# Minibinder contacts on a Fluviicola DUF1456 family protein

A phenylalanine projecting from a helix marked the middle of the site on the target, a DUF1456 family protein from Fluviicola. A leucine and a proline extended this nonpolar patch, and charged residues flanked it.

Target sequence: MENNYIFYKLRKIYQWDEEKIGNLFKSVEFIVSPLDIFAWMKQEQYEGFKEMPDQPLAALLNGFIVERRGLQDGKIPIAEEKLTNNIIFRKLRIALNFKDDDIIETLKKADIRIGKPELNAFFRDPKHAHYRICGDQFLRNFLRGLQLESYKNQK

Starting minibinder, 72 residues: FEETLNPEERRYYRRFRREMAEYGRRHGKRNTESPAKYMLLAWIELRRKGLSSEEAFREASWHALTAMAALQ

This is the structural model for those sequences.
Amino acid sequence: MENNYIFYKLRKIYQWDEEKIGNLFKSVEFIVSPLDIFAWMKQEQYEGFKEMPDQPLAALLNGFIVERRGLQDGKIPIAEEKLTNNIIFRKLRIALNFKDDDIIETLKKADIRIGKPELNAFFRDPKHAHYRICGDQFLRNFLRGLQLESYKNQK
Amino acid sequence: FEETLNPEERRYYRRFRREMAEYGRRHGKRNTESPAKYMLLAWIELRRKGLSSEEAFREASWHALTAMAALQ
């Protein structure tokens, strides 16, 4: 799944403006150009669009974690150079402080049913026999569930 | 933020703020200082790369407005 889409969805769900985005990057000491932020915000058909690389998205998600949970042991989380949907999903779970039941309820809002064993397979070590790759459609539906919760709970 | 700017930067920041206020009113969108702040930061970066004040203004405005036109 494209990183720009994840960036867009999070901006929409949590109503992040440019200052918030910049502060998230700053909280994890990740240097980013305002021009790149604007380029990543664009839709693909617009001139000046740039694909958002994995590491900036990882840094942004780490900033989200730090905002919601604080620094762990005073350490800035390292932004991965390469992301998978499993890593993205894990970072979202951490930032939101979601338990298994919270994730299951969120997915229900997007008409997705999952049991705890299948859910936990996404969060296992990739070398584990029961590790399961998180597909694009699944992560997309989780984000949709978050958006539906945000709309109902506030505004 | 504005108080941290030199006189030229402050003039361009006020131009960006007017631009964003007009955009927000015209499109019913958030009318915020946040985009204007980031337009000015982009302006500063472009100035350091050698663009004139007016070239940097047009470029920073174009980047921001096209990003906001994505709307989503």

All structures and effects on binding were computational predictions, not measurements. Each variant was built on the best design so far, called the template, and compared with it.

## Helices 2 and 3 around target F38

A69E replaced an alanine on binder helix 3 that lay against target Y46. Once it was in the sequence, predicted affinity was far lower. The binder could not be placed reliably, perhaps because a longer, charged side chain suited the aromatic neighbor poorly.

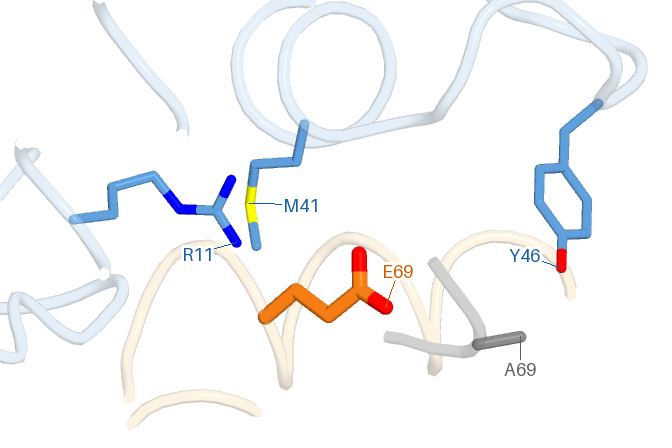
A69E overlaid on the template pose near target R11, M41 and Y46, with the old side chain gray, the new one orange and target residues blue. These views use one predicted model apiece and draw its polar contacts as dashes; the text goes by what most predictions agree on, which may be fewer bonds.

S34M/A70R changed a helix 2 serine that hydrogen-bonded to the backbone of target E18 and E19, and a helix 3 alanine resting on target K42 and Q43. The mutations severely compromised computed affinity and left no dependable pose. Methionine lacks serine's hydroxyl, and arginine may have been repelled by target K42; either could have been responsible.

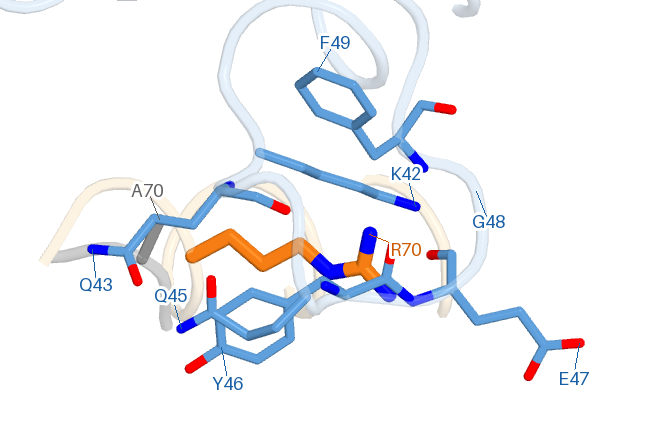
A70R overlaid on the template pose near target K42, Q43 and Y46.

Y38E removed a helix 2 ring that spanned target E18, E19, P34 and F38. Compared with the template, it produced much looser predicted binding. No clear docking emerged, plausibly because aromatic packing had given way to a negative charge beside the target's glutamates.

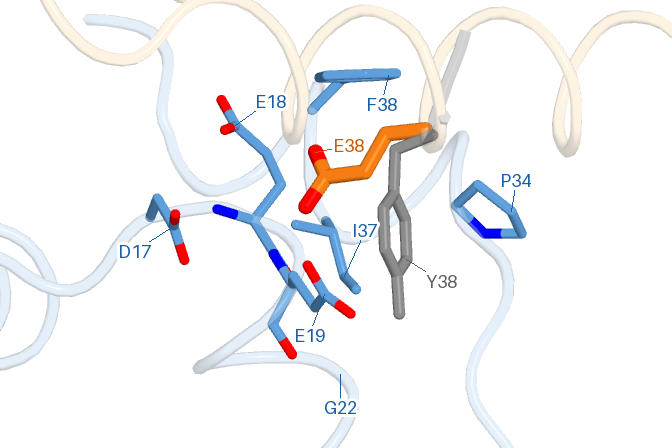
Y38E superimposed on the template pose among target E18, E19, P34 and F38.

Y38R/A64G/A70L altered the same tyrosine, along with the alanines touching target F38 (binder A64) and target K42 and Q43 (binder A70). The variant was modelled as a badly compromised binder, with no settled placement. A positive charge at binder position 38 did not suffice in this combination, where glycine may also have loosened helix 3.

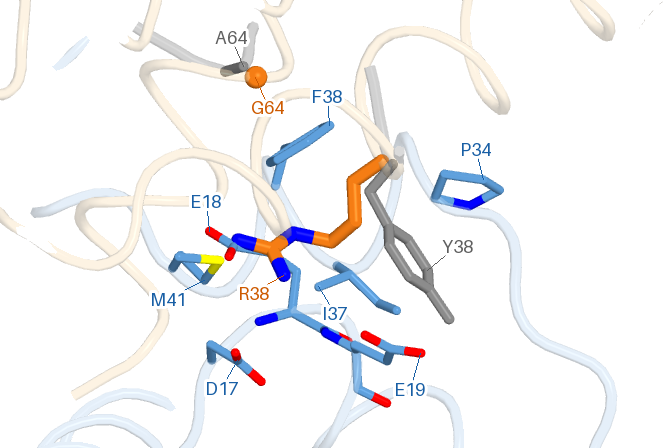
Y38R and A64G laid onto the template pose near target E18, E19, F38 and M41.

L41Y/L46R/A69V replaced binder residues that met target P34, L35 and Y46, respectively. With these mutations present, expected affinity was far lower. The pose was uncertain, but each replacement was larger, and arginine brought charge to a nonpolar contact, so a poorer fit seemed likely.

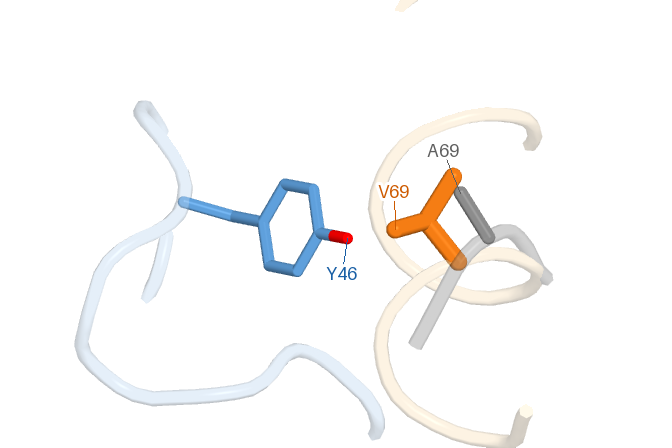
A69V laid onto the template pose beside target Y46.

## The end of helix 3 and the neighboring contacts

In A64V/M68L/L71D, only the alanine had a steady partner, target F38. The mutations greatly boosted predicted affinity, and this variant became the template. Binder V64 kept that partner, L68 grazed target E18 and M41, and D71 formed a salt bridge with target R11 and a backbone hydrogen bond to target K12. Binder H63 also gained contacts with target L35, A39 and K42. The new charge pair was an attractive explanation, although no mutation was tested alone.

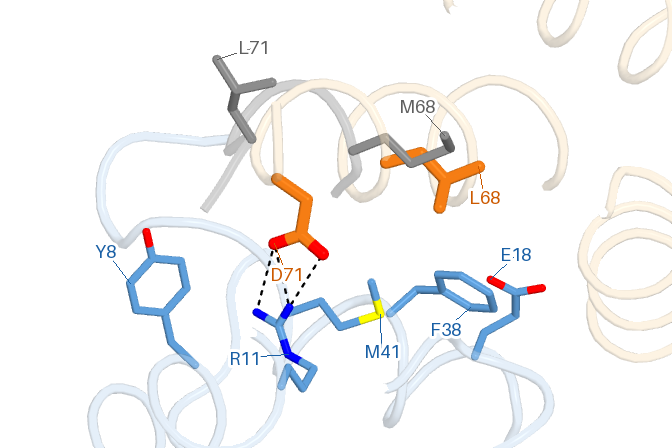
L71D and M68L with target Y8, R11, E18, F38 and M41.

Y38I/A42M/V64W changed the tyrosine lying on target E18, P34 and F38, the alanine on target L35, and the valine on target F38. Relative to the new template, it gave far looser computed binding. No reliable complex formed; methionine and tryptophan may have overfilled the interface, while isoleucine lacked the tyrosine's reach.

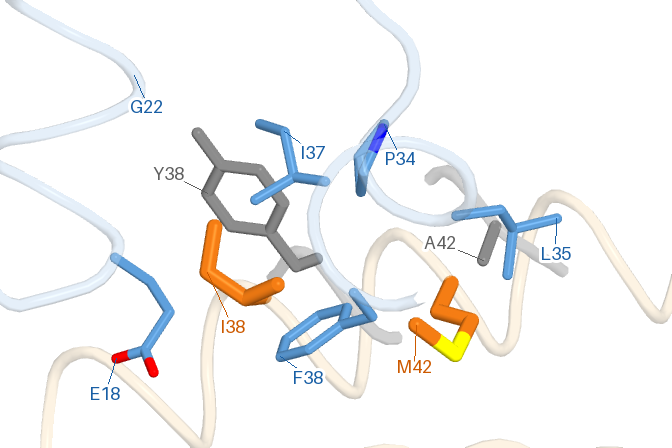
Y38I and A42M with target E18, P34, L35 and F38.

A70S added a hydroxyl to an alanine that, in this template, touched target Y46. The variant behaved as an improved binder in the prediction and was carried forward. Binder S70 lay against target K42 and Y46 and hydrogen-bonded with target Q43, including its backbone. Serine probably suited this loop by offering a polar group with little extra bulk.

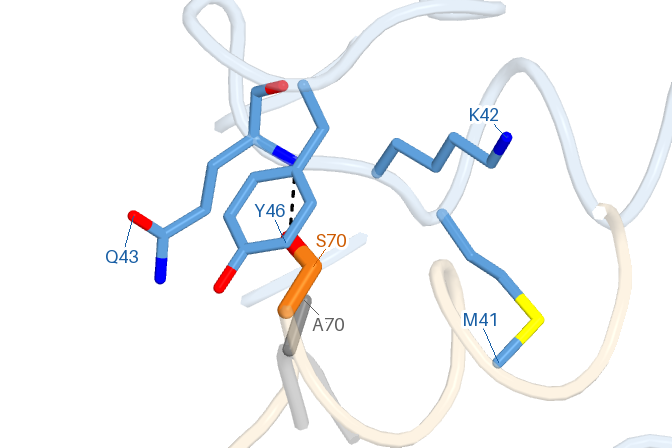
A70S beside target M41, K42, Q43 and Y46.

K29N/P35Y replaced a loop lysine that brushed target E18 and a helix 2 proline that rested on it. Once both were in place, modelled affinity was much lower. Binder N29 had no lasting contact, while Y35 hydrogen-bonded to target E18 and reached target F38. Binder Y38 traded target P34 for E19. Losing the positive charge, or proline's rigidity near the start of the helix, may have outweighed the additions.

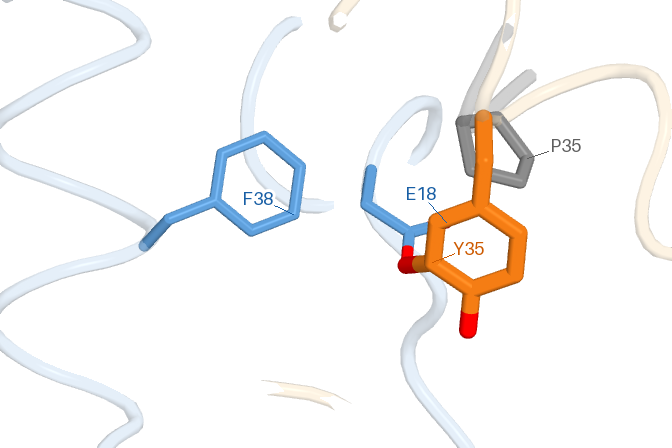
P35Y beside target E18 and F38.

V64A/A67G/D71E trimmed the valine on target F38 and the alanine on target F38 and K42, and lengthened the acid paired with target R11. These mutations sharply reduced predicted affinity, leaving no trustworthy pose. Since the charge was retained, thinner packing, a more flexible helix or altered salt bridge geometry were likelier causes.

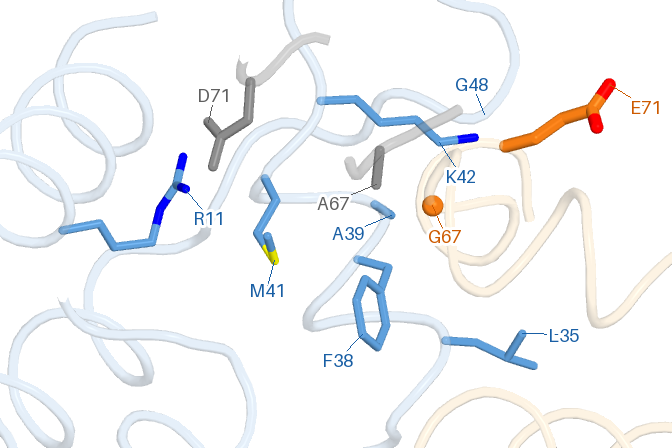
D71E and A67G overlaid on the template pose near target R11, F38, M41 and K42.

A42D/A67Q put polar side chains in place of alanines facing target L35 (binder A42) and target F38 and K42 (binder A67). Against the template, it produced far looser modelled binding. The binder's position was unresolved, possibly reflecting the cost of burying larger, polar groups against nonpolar surface.

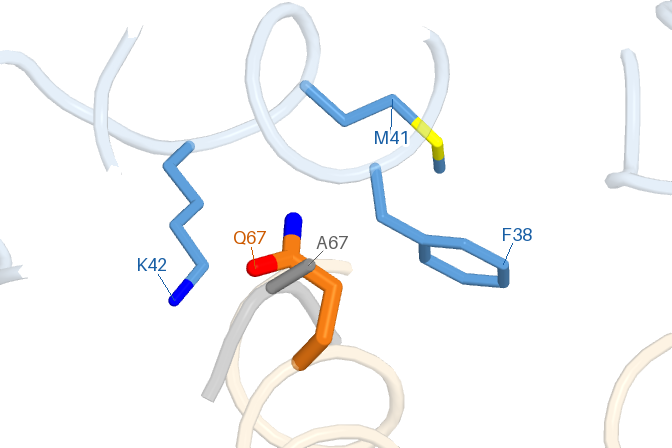
A67Q with target F38, M41 and K42.

## Target L35, K42 and the charged rims

P35K/L41F/H63G changed the proline on target E18, the leucine on target P34, and a helix 3 histidine that touched target F38 and hydrogen-bonded to target L35, A39 and K42. The variant was predicted to be a much poorer binder. Binder K35 formed a salt bridge with target E18 and F41 stayed on target P34, but G63 scarcely reached the target and binder E45 left target L35. Loss of the histidine's network was a plausible cause, though not isolated here.

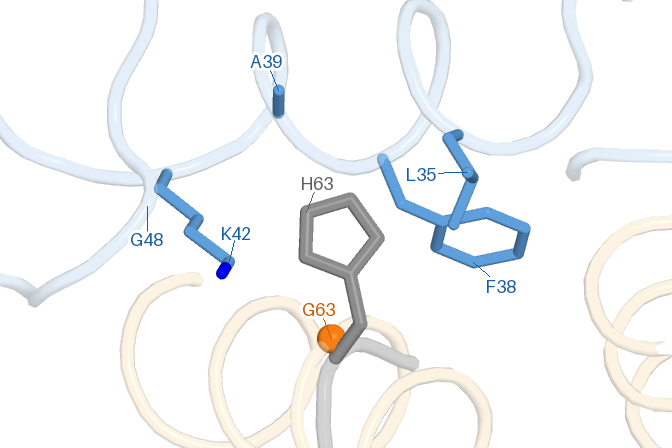
H63G with target L35, F38, A39 and K42.

N31Q/D71L altered a loop asparagine hydrogen-bonded to target D17 and the aspartate engaging target R11 and K12. With the pair in the sequence, computed affinity was far lower. Binder Q31 had no stable partner and L71 settled on target M41, while binder Y38 and W62 lost target P34 and E47, respectively. A nonpolar contact apparently could not replace the polar links at both rims.

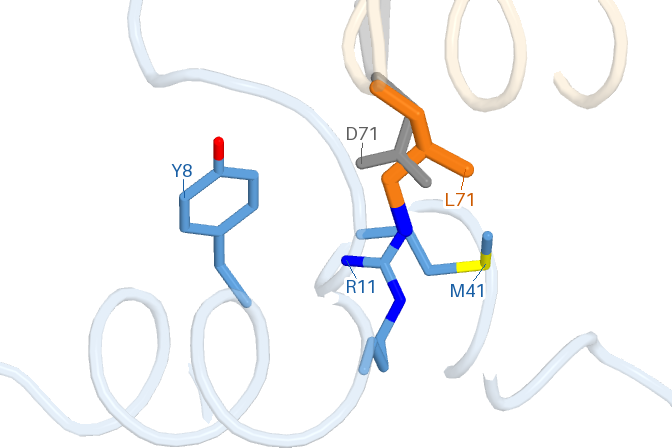
D71L near target Y8, R11 and M41.

V64F/S70G enlarged the valine on target F38 and removed the serine side chain at the target's K42, Q43 and Y46 loop. The mutations heavily compromised expected affinity. Binder F64 touched target E18 and F38, G70 kept only its backbone hydrogen bond to target Q43, and binder H63 lost part of its network. The ring may have displaced helix 3, or glycine may have weakened its hold on the loop.

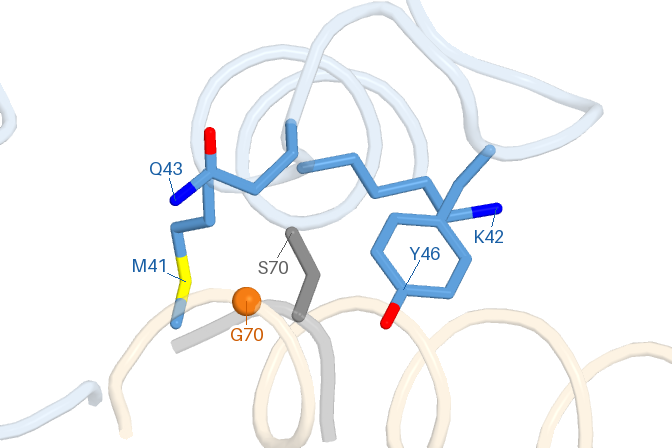
S70G beside target M41, K42, Q43 and Y46.

H63W alone replaced the histidine nestled among target L35, F38, A39 and K42. Compared with the template, it produced much weaker predicted binding. The tryptophan contacted target L35, A39, K42 and G48 but made no hydrogen bonds and missed target F38. As with glycine, this suggested that the site favored histidine's compact, polar ring.

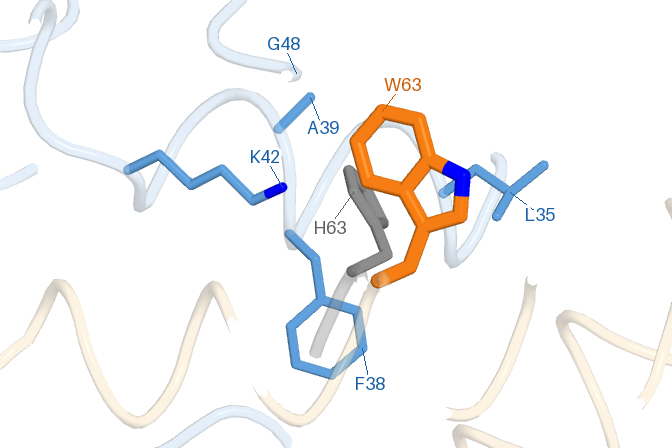
H63W among target L35, F38, A39, K42 and G48.

E45G removed a helix 2 glutamate that hydrogen-bonded to target S33 and leaned on target L35. The variant behaved as a severely compromised binder in the modelling. Glycine made no persistent contact, and binder L46 and H63 lost their packing against target L35 and F38, respectively. The glutamate probably anchored this edge and supported the helix better than glycine.

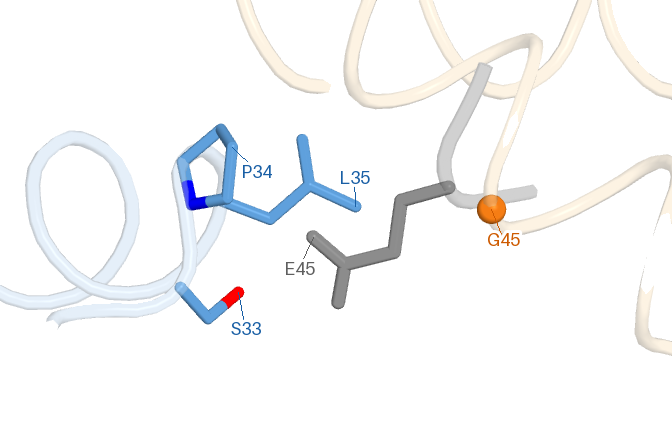
E45G near target S33, P34 and L35.

A67L enlarged the alanine facing target F38 and K42. Once leucine was there, predicted affinity was far lower. It kept both partners and added target M41, and binder S34 and K37 gained contacts at the acidic rim. However, binder Y38 left target P34, and binder H63 lost its hydrogen bond to target L35 and packing on target A39. The extra bulk may have shifted the helices, a reading consistent with the earlier glutamine variant.

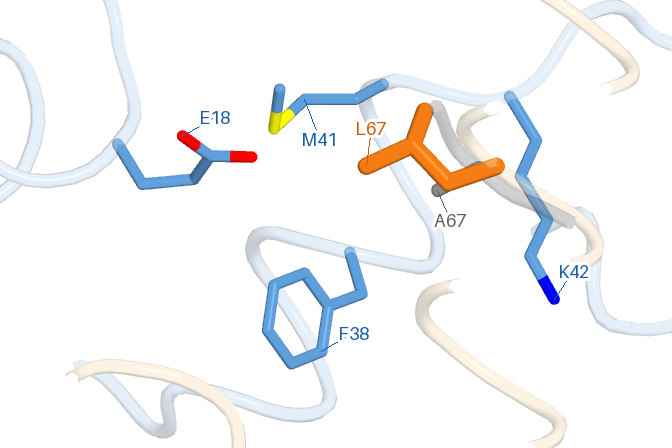
A67L with target E18, F38, M41 and K42.

K29R/T66S exchanged the loop lysine that grazed target E18 and a helix 3 threonine hydrogen-bonded to target K42. The mutations boosted computed affinity, and both entered the template. Binder R29 formed a salt bridge with target E18, and S66 preserved the bond to target K42. Binder S34 gained contacts with target D17 and E18, and binder K37 paired with target E19, although binder Y38 left target P34. A firmer hold on the acidic rim may have explained the gain, but the mutations were not separated.

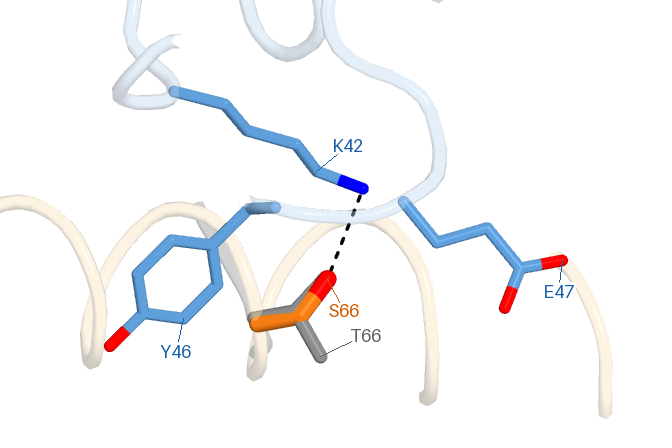
T66S near target K42, Y46 and E47.

A42G/R48E/A69E changed the alanine on target L35, a helix 2 arginine without a regular partner, and the alanine now only skimming target Y46. Compared with the template, it produced looser predicted binding. Binder G42 made marginal contact with target P34 and L35, neither new glutamate engaged the target, and binder S34 lost its bonds to the backbone of target E18 and E19. Reduced packing or added negative charge may have contributed.

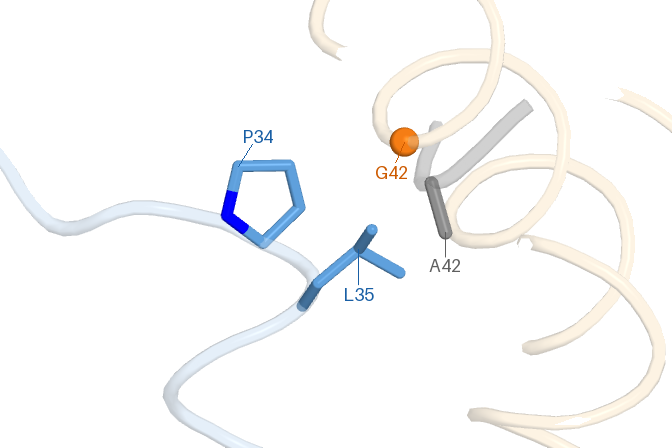
A42G beside target P34 and L35.

## The interface as a whole

The best design was the template carrying K29R/A64V/T66S/M68L/A70S/L71D. It was predicted to bind far better than the starting minibinder, with a confidently modelled interface.

Final sequence: FEETLNPEERRYYRRFRREMAEYGRRHGRRNTESPAKYMLLAWIELRRKGLSSEEAFREASWHVLSALASDQ

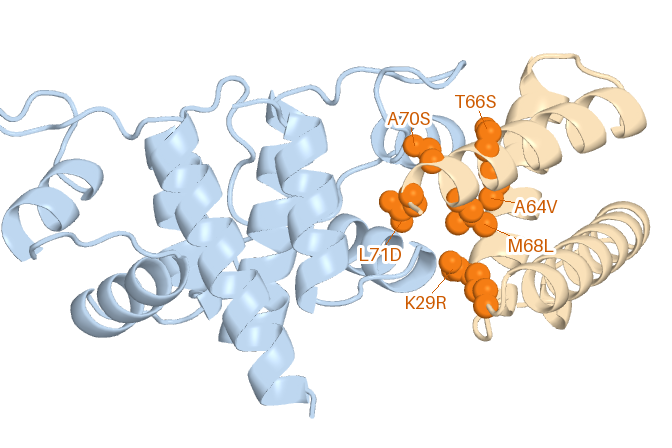
The final complex, with the target pale blue, the binder pale orange and side chains that differ from the start as orange spheres.

The predictions favored a closely fitted center over target P34, L35 and F38. Single mutations supported an aromatic Y38, a hydrogen-bonding E45, a compact polar ring at H63 and a small A67 in the binder. Evidence for its nonpolar L41, A42, L46 and V64 came only from combined mutations.

Around that center, they favored complementary polar groups: binder R29, N31, S34 and K37 toward target D17, E18 and E19; small hydroxyls at binder positions 66 and 70 toward target K42 and Q43; and binder D71 toward target R11 and K12. Of these, only S70 was tested alone. Variants were predicted to fare worse when they added bulk at binder positions 63, 64 or 67, put acids at 38, 42 or 69, or replaced a contacting helical residue with glycine.